Editing a minibinder against a phage tail assembly protein

A single tyrosine, the only one in the target's sequence, lies on a helical surface among hydrophobic, polar and charged side chains. The target is a phage tail assembly protein from Burkholderiaceae, possibly just one domain of it, and the binder is a 71-residue minibinder. Every structure here is computed, and so is every verdict on whether an edit strengthens, weakens or maintains binding.

Target sequence: MTHSNPDTTPSTDPTATNRQADPFQPFCTLELCLPIEVNGEPVQSLTVRRPTVRDNILAVKAGKAQNMVPAEEDLQLFAGLTGLTPPQLMQLDMADFLALQEIYANFLKRPPKS

Starting binder: QSPEEDAQEALEELESLFPRLEEAGADPDVIEDLKEQGADTGGMSAEDRHYHLRFVATLARFELNKVLAAQ

A model of the two together, with the target as the first chain:
């Protein structure tokens, strides 16, 4: 179904960000303005996978269970999409946090057929 | 609290965001799309309406943040 091309060469530098929306891209790479620490190591970029309905429901449930404010609930959602923990994500510069929000919203846009 | 109360809170949160989006100068077509998504709850249980409305409210909050950051 997807037109995905396995021509991912081993150089694997993810600096090539998505320049055009592809409706079936499974991941987006976010280059961080400021690195964060994950398990004692600096991290300069995040891989963000496409959200599912399950991701949204789990974040809402966690937020309700712990009476989270909206930003904390968003961290639950993004934790599921990035594979990090909410405390690790709390280190994000606000510009990087806003970029995650935009990436999330962009995944949900249906590309024009034409 | 009950699923009906949760759904009502989510609806109120979403509805509070529309005037903020308008004041910030968000694209009227995006605002209208969010309103249509929020109104599209026919046949949902209260629990499903709660999750749906929280989802639409999240989209609205992210759009507002995007518009405000662009200023």
């Amino acid at each position: 179904m997807t037109h995905s091309n396995p021509d991912t060469t081993p150089s694997t530098d993810p600096t090539a960000t998505n320049r055009q929306a592809d409706p079936f891209q499974p991941f987006c790479t976010l280059e961080l303005c400021l690195p964060i620490e994950v398990n004692g190591e600096p991290v300069q970029s995040l891989t963000v996978r496409r959200p599912t309905v399950r991701d949204n429901i789990l974040a809402v449930k966690a937020g309700k269970a712990q009476n989270m404010v909206p930003a904390e609930e968003d961290l639950q959602l993004f934790a599921g999409l990035t594979g990090l923990t909410p405390p690790q994500l709390m280190q994000l510069d606000m510009a990087d946090f806003l970029a995650l929000q935009e990436i999330y919203a962009n995944f949900l846009k249906r590309p024009p057929k034409s | 609290q009950s699923p009906e109360e949760d759904a009502q809170e989510a609806l109120e949160e979403l509805e509070s965001l529309f005037p903020r989006l308008e004041e910030a100068g968000a694209d009227p077509d995006v605002i209208e799309d969010l309103k249509e998504q929020g109104a599209d709850t026919g046949g949902m249980s209260a629990e499903d309406r709660h999750y749906h409305l929280r989802f639409v409210a999240t989209l609205a909050r992210f759009e507002l943040n995007k518009v405000l950051a662009a200023q």

The tyrosine is target Y104. The starting binder meets the site mainly through helix 3, where Y51, F55, L59 and F62 supply hydrophobic contacts and R54 and R61 form salt bridges with target E73 and D74. From helix 1, D6 pairs with target K64. Each step makes one edit to the binder and compares the result with the best design so far.

Step 1. Is H50K a gain, a loss or a wash? Prediction: a large loss. Binder H50, on helix 3, only grazes target V60, and with lysine in its place the binder can no longer be positioned reliably on the target. One plausible reason is that a flexible, positive side chain is a poor neighbour for hydrophobic V60 and the nearby target K64. The edit is dropped.

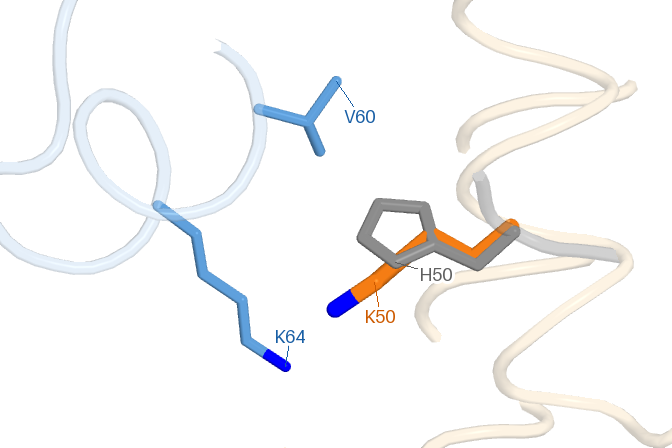
H50K near target V60 and K64, with the variant laid onto the earlier design's pose; in the close-ups the old side chain is gray, the new one orange and target residues blue. Only one of the repeated predictions is pictured each time, with dashes for its possible hydrogen bonds; only those that persist from model to model count as bonds in the text.

Step 2. Does K66R leave the binder's affinity intact? Prediction: yes, it stays about the same. Near the end of helix 3, binder K66 rests against target E102 and brings its charge close to the like charge of target K109. Arginine keeps the E102 contact and avoids that close approach, with no evident benefit. K66 stays.

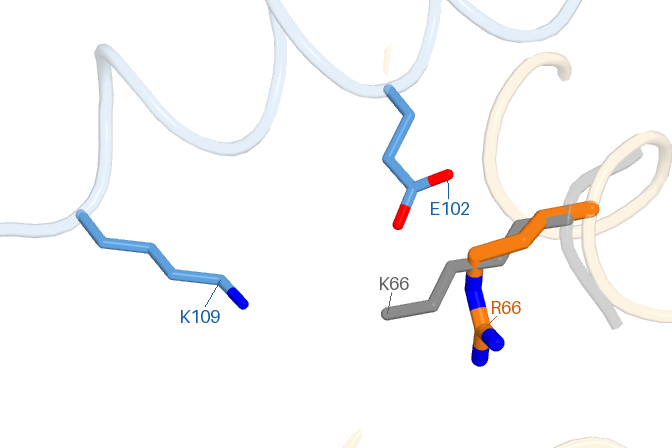
K66R with target E102 and K109.

Step 3. Is the effect of T58I on affinity positive, negative or null? Prediction: strongly negative. Binder T58, in the middle of helix 3, makes only faint contact with target D74 and Y104. The isoleucine variant yields no dependable binding arrangement. Replacing a hydroxyl with a larger, branched hydrocarbon may crowd an acidic group while offering it no polar partner. T58 stays.

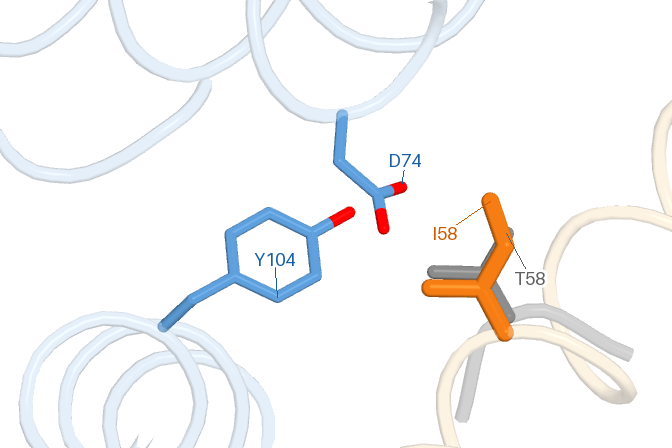
T58I with target D74 and Y104.

Step 4. Would F55R make the binder better? Prediction: probably, yes. Binder F55, on helix 3, lies against target N56 and L108. Arginine keeps the L108 contact, as its long aliphatic stem allows. Elsewhere, binder L59 gains contact with target A105, while binder Y51 loses touch with target K61. No new salt bridge explains the gain, so a small resettling of the helix may be responsible. F55R is carried into the best design so far.

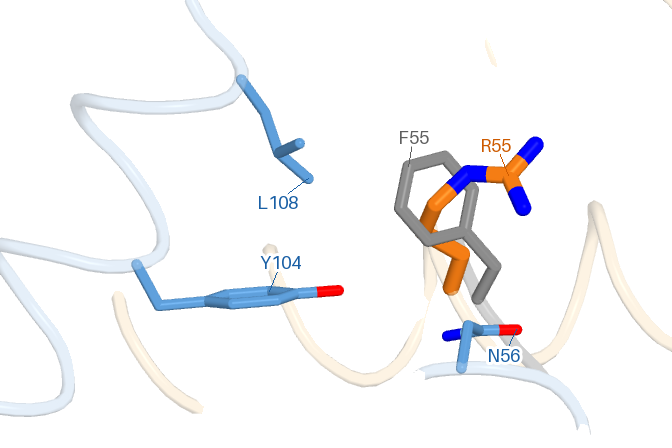
F55R with target N56, Y104 and L108.

Step 5. What does N65A bring: gain, loss or wash? Prediction: a large loss. Binder N65, late in helix 3, forms a hydrogen bond with target Q101. Alanine has no side-chain amide to make that bond and merely brushes target L98 and Q101. The pairing of the two amides appears to help secure this end of the helix, and N65 is retained.

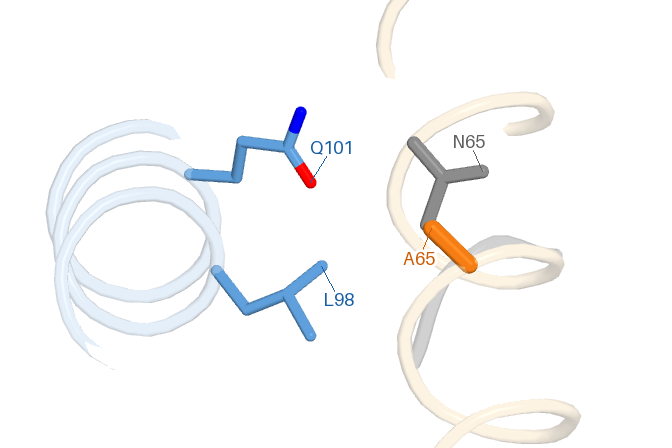
N65A with target L98 and Q101.

Step 6. Does affinity survive A69I intact? Prediction: no, it drops sharply. Binder A69, at the tip of helix 3, just reaches target L98, and isoleucine makes fuller contact with it. Two hydrophobic side chains meeting would ordinarily seem helpful, so the contacts do not explain the drop. Extra contact alone is no guarantee of a better design. A69 stays.

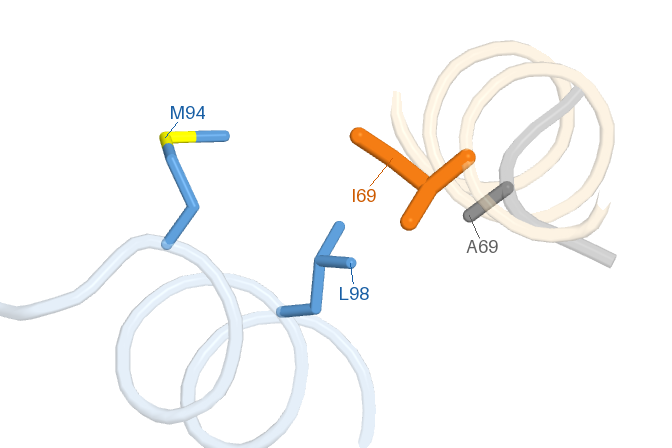
A69I with target M94 and L98.

Step 7. Is the effect of L59I positive, negative or null? Prediction: negative. Binder L59, midway along helix 3, nestles against target Y104, A105 and L108. Isoleucine holds on to L108 alone, and a salt bridge between binder K66 and target E102 also disappears. The two side chains are the same size, but isoleucine branches closer to the backbone and probably cannot spread across this hydrophobic patch as leucine does. The edit is discarded.

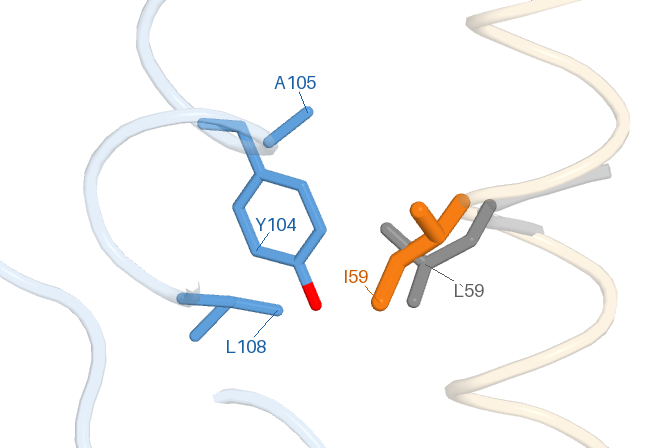
L59I with target Y104, A105 and L108.

Step 8. Would H50W improve the binder? Prediction: probably, yes. Where binder H50 only skims target V60, tryptophan lies against both V60 and K64, and binder Y51 regains its contact with target K61. A broad, uncharged ring can cover a valine and the hydrocarbon stem of a lysine together. That reading also fits step 1, where lysine offered no flat surface and added a positive charge near K64. H50W joins F55R in the best design so far.

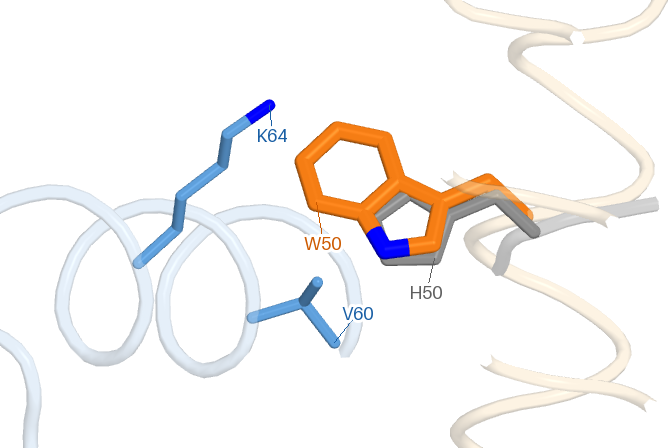
H50W with target V60 and K64.

Step 9. Is R61H a gain, a loss or a wash? Prediction: a large loss. From helix 3, binder R61 leans on target P70 and forms a salt bridge with target D74. With histidine, the modelled complex has no trustworthy arrangement. Histidine is shorter and mostly uncharged at neutral pH, so it probably lacks both the reach and the charge this position calls for. R61 stays.

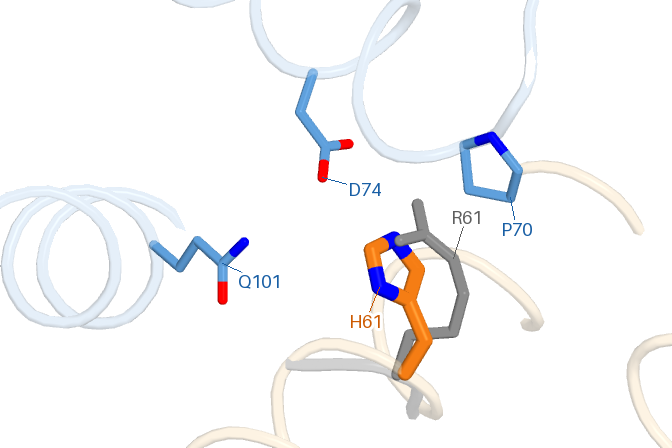
R61H with target P70, D74 and Q101.

Step 10. Does H52R leave affinity intact? Prediction: yes, it is essentially unchanged. Binder position 52 belongs to helix 3, but neither histidine nor arginine makes lasting contact with the target from there. Being on the binding helix seems to count for little when the side chain has no partner. The edit is not kept.

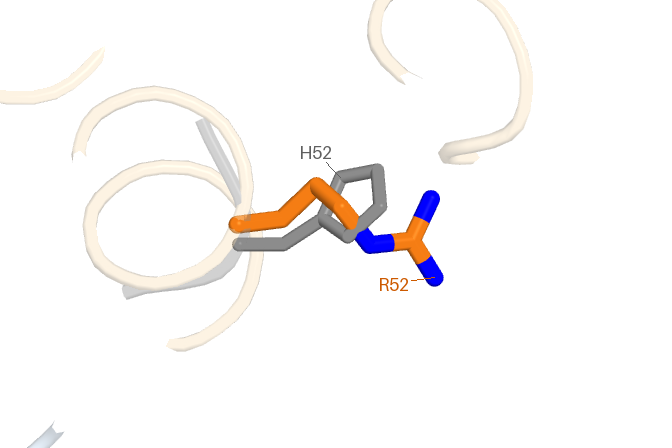
H52R, with no target residue close enough to be drawn.

Step 11. Is the effect of T58R on affinity positive, negative or null? Prediction: strongly positive. Binder T58 hardly engages target D74 and Y104. Arginine forms salt bridges with target E73 and D74, makes hydrogen bonds to N56 and Y104, and lies along L77 and Y104. Its slender stem suits the hydrophobic surfaces, and its charged tip suits the acids and polar groups. Set beside the isoleucine of step 3, this suggests that the position rewards reach and positive charge rather than bulk alone. T58R is carried forward with F55R and H50W.

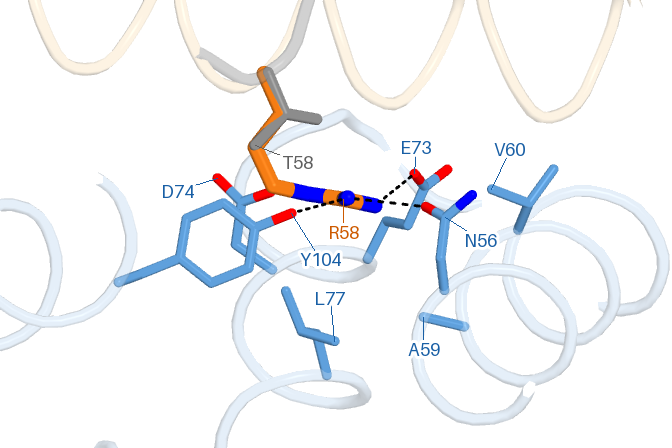
T58R with target N56, A59, V60, E73, D74, L77 and Y104.

Step 12. Would D6F make the binder better? Prediction: probably not; it looks unchanged. On helix 1, binder D6 rests against target K64 and forms a salt bridge with it. Phenylalanine keeps the contact but cannot pair with the charge, and binder E9 forms a salt bridge with K64 instead. The neighbouring acid may be making up for the loss. D6 stays.

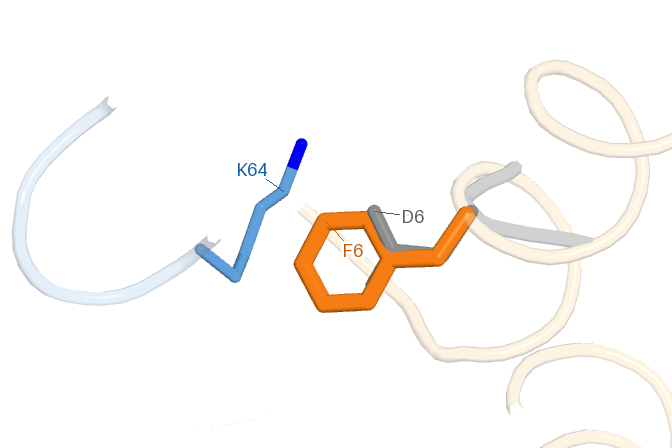
D6F with target K64.

Step 13. Gain, loss or wash for V30I? Prediction: a wash. Binder V30 sits on helix 2 and has no consistent contact with the target, nor does isoleucine in its place. One extra methylene group away from the interface has little apparent influence, and the edit is set aside.

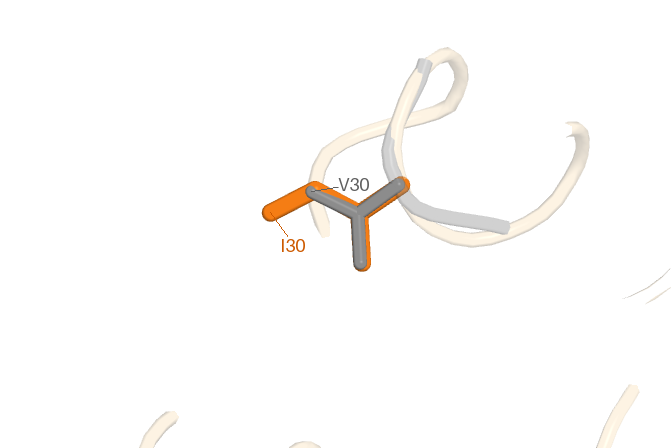
V30I, with no target residue near enough to be shown.

Step 14. Does L59F leave the binder's affinity intact? Prediction: no, it falls steeply. Binder L59 touches target Y104, A105 and L108, whereas phenylalanine maintains no stable contact with the target. Binder R55 also loses its contact with L108. The rigid ring may be too large to settle into the patch. With isoleucine also faring worse, the likely lesson is that shape matters here as well as hydrophobicity. L59 is retained.

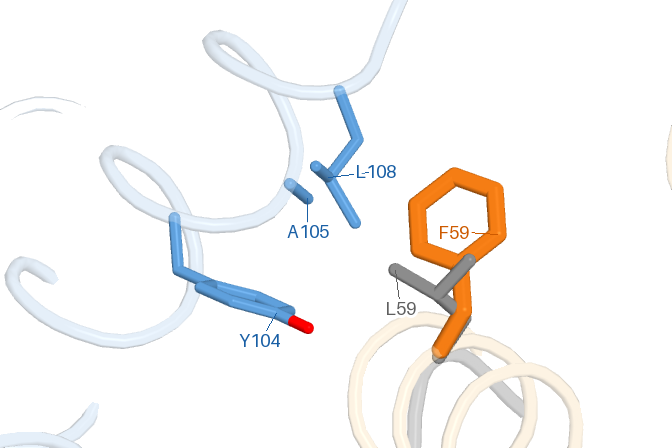
L59F with target Y104, A105 and L108.

Step 15. Is the effect of K66F positive, negative or null? Prediction: about null. Binder K66 lies against target E102, and phenylalanine extends that footprint to L98, Q101 and A105. The contacts do not show why the wider footprint brings no gain. Since lysine, arginine and phenylalanine perform alike, this position seems tolerant of quite different chemistry. K66 stays.

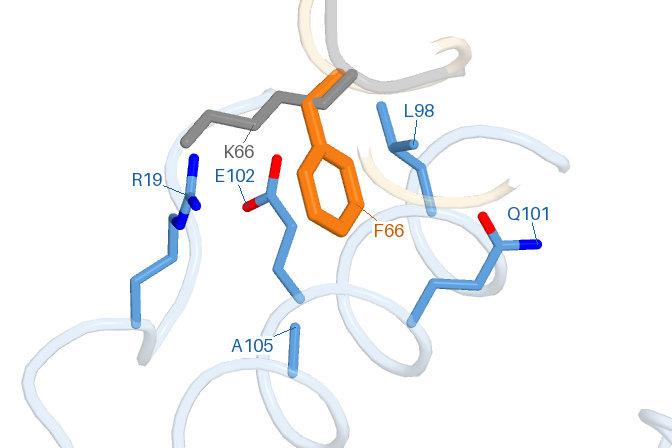
K66F with target R19, L98, Q101, E102 and A105.

Step 16. Would E13Y improve the binder? Prediction: probably not; it looks much the same. Binder E13, on helix 1, only brushes target P70, while tyrosine sits against it. Aromatic rings often pair well with proline, but this contact seems to add little, perhaps because binder R61 already touches P70. The edit is not carried forward.

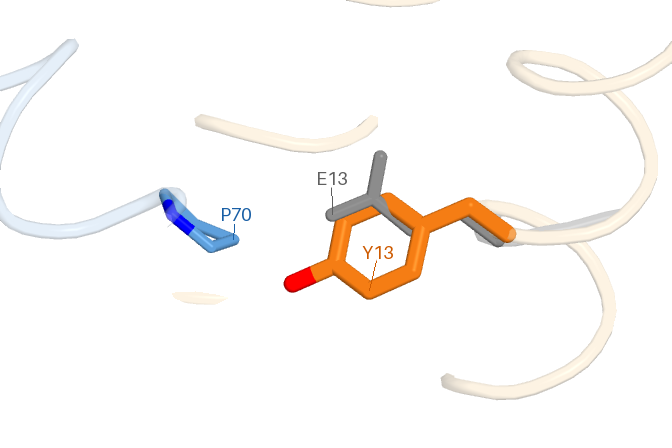
E13Y with target P70.

The best design overall is the one from step 11. It combines H50W, F55R and T58R, all on helix 3. It is predicted to bind far better than the starting design, and its interface is modelled with confidence.

Final binder: QSPEEDAQEALEELESLFPRLEEAGADPDVIEDLKEQGADTGGMSAEDRWYHLRRVARLARFELNKVLAAQ

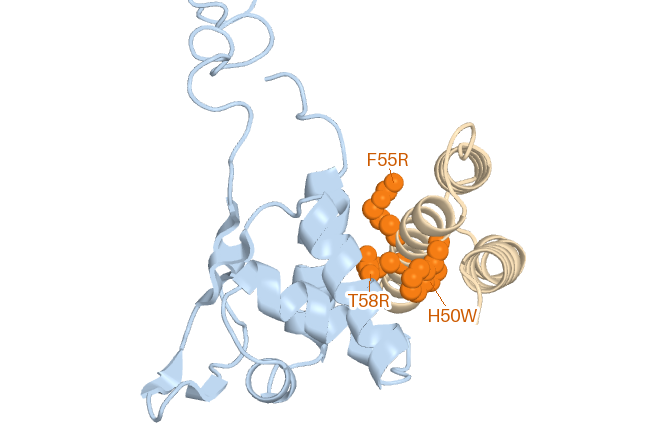
The whole final complex, with the target in pale blue, the binder in pale orange and the side chains that differ from the start as orange spheres.

What does this target want from a binder? The predictions favor a helix that presents long, positive side chains to the target's acidic pair, E73 and D74. Binder R58 engages both and also reaches target N56, L77 and Y104, while R61 pairs with D74 and R54 with E73. Around them, the predictions favor a broad aromatic ring at binder position 50 against target V60 and K64, arginine over phenylalanine at 55, leucine at 59 against target Y104, A105 and L108, and an amide at 65 to hydrogen-bond with target Q101. Binder Y51 covers target I57, V60 and K61, and F62 covers D74, F78, Q101 and Y104, although those two positions, like 54, are never edited here.

The predictions argue against lysine at binder position 50, isoleucine at 58, 59 or 69, phenylalanine at 59, and shortening R61 to histidine or N65 to alanine. The edits tried at 6, 13, 30, 52 and 66 make little computed difference, even where they add contact. What the predictions favor is a side chain whose length, shape and charge match the particular patch it faces.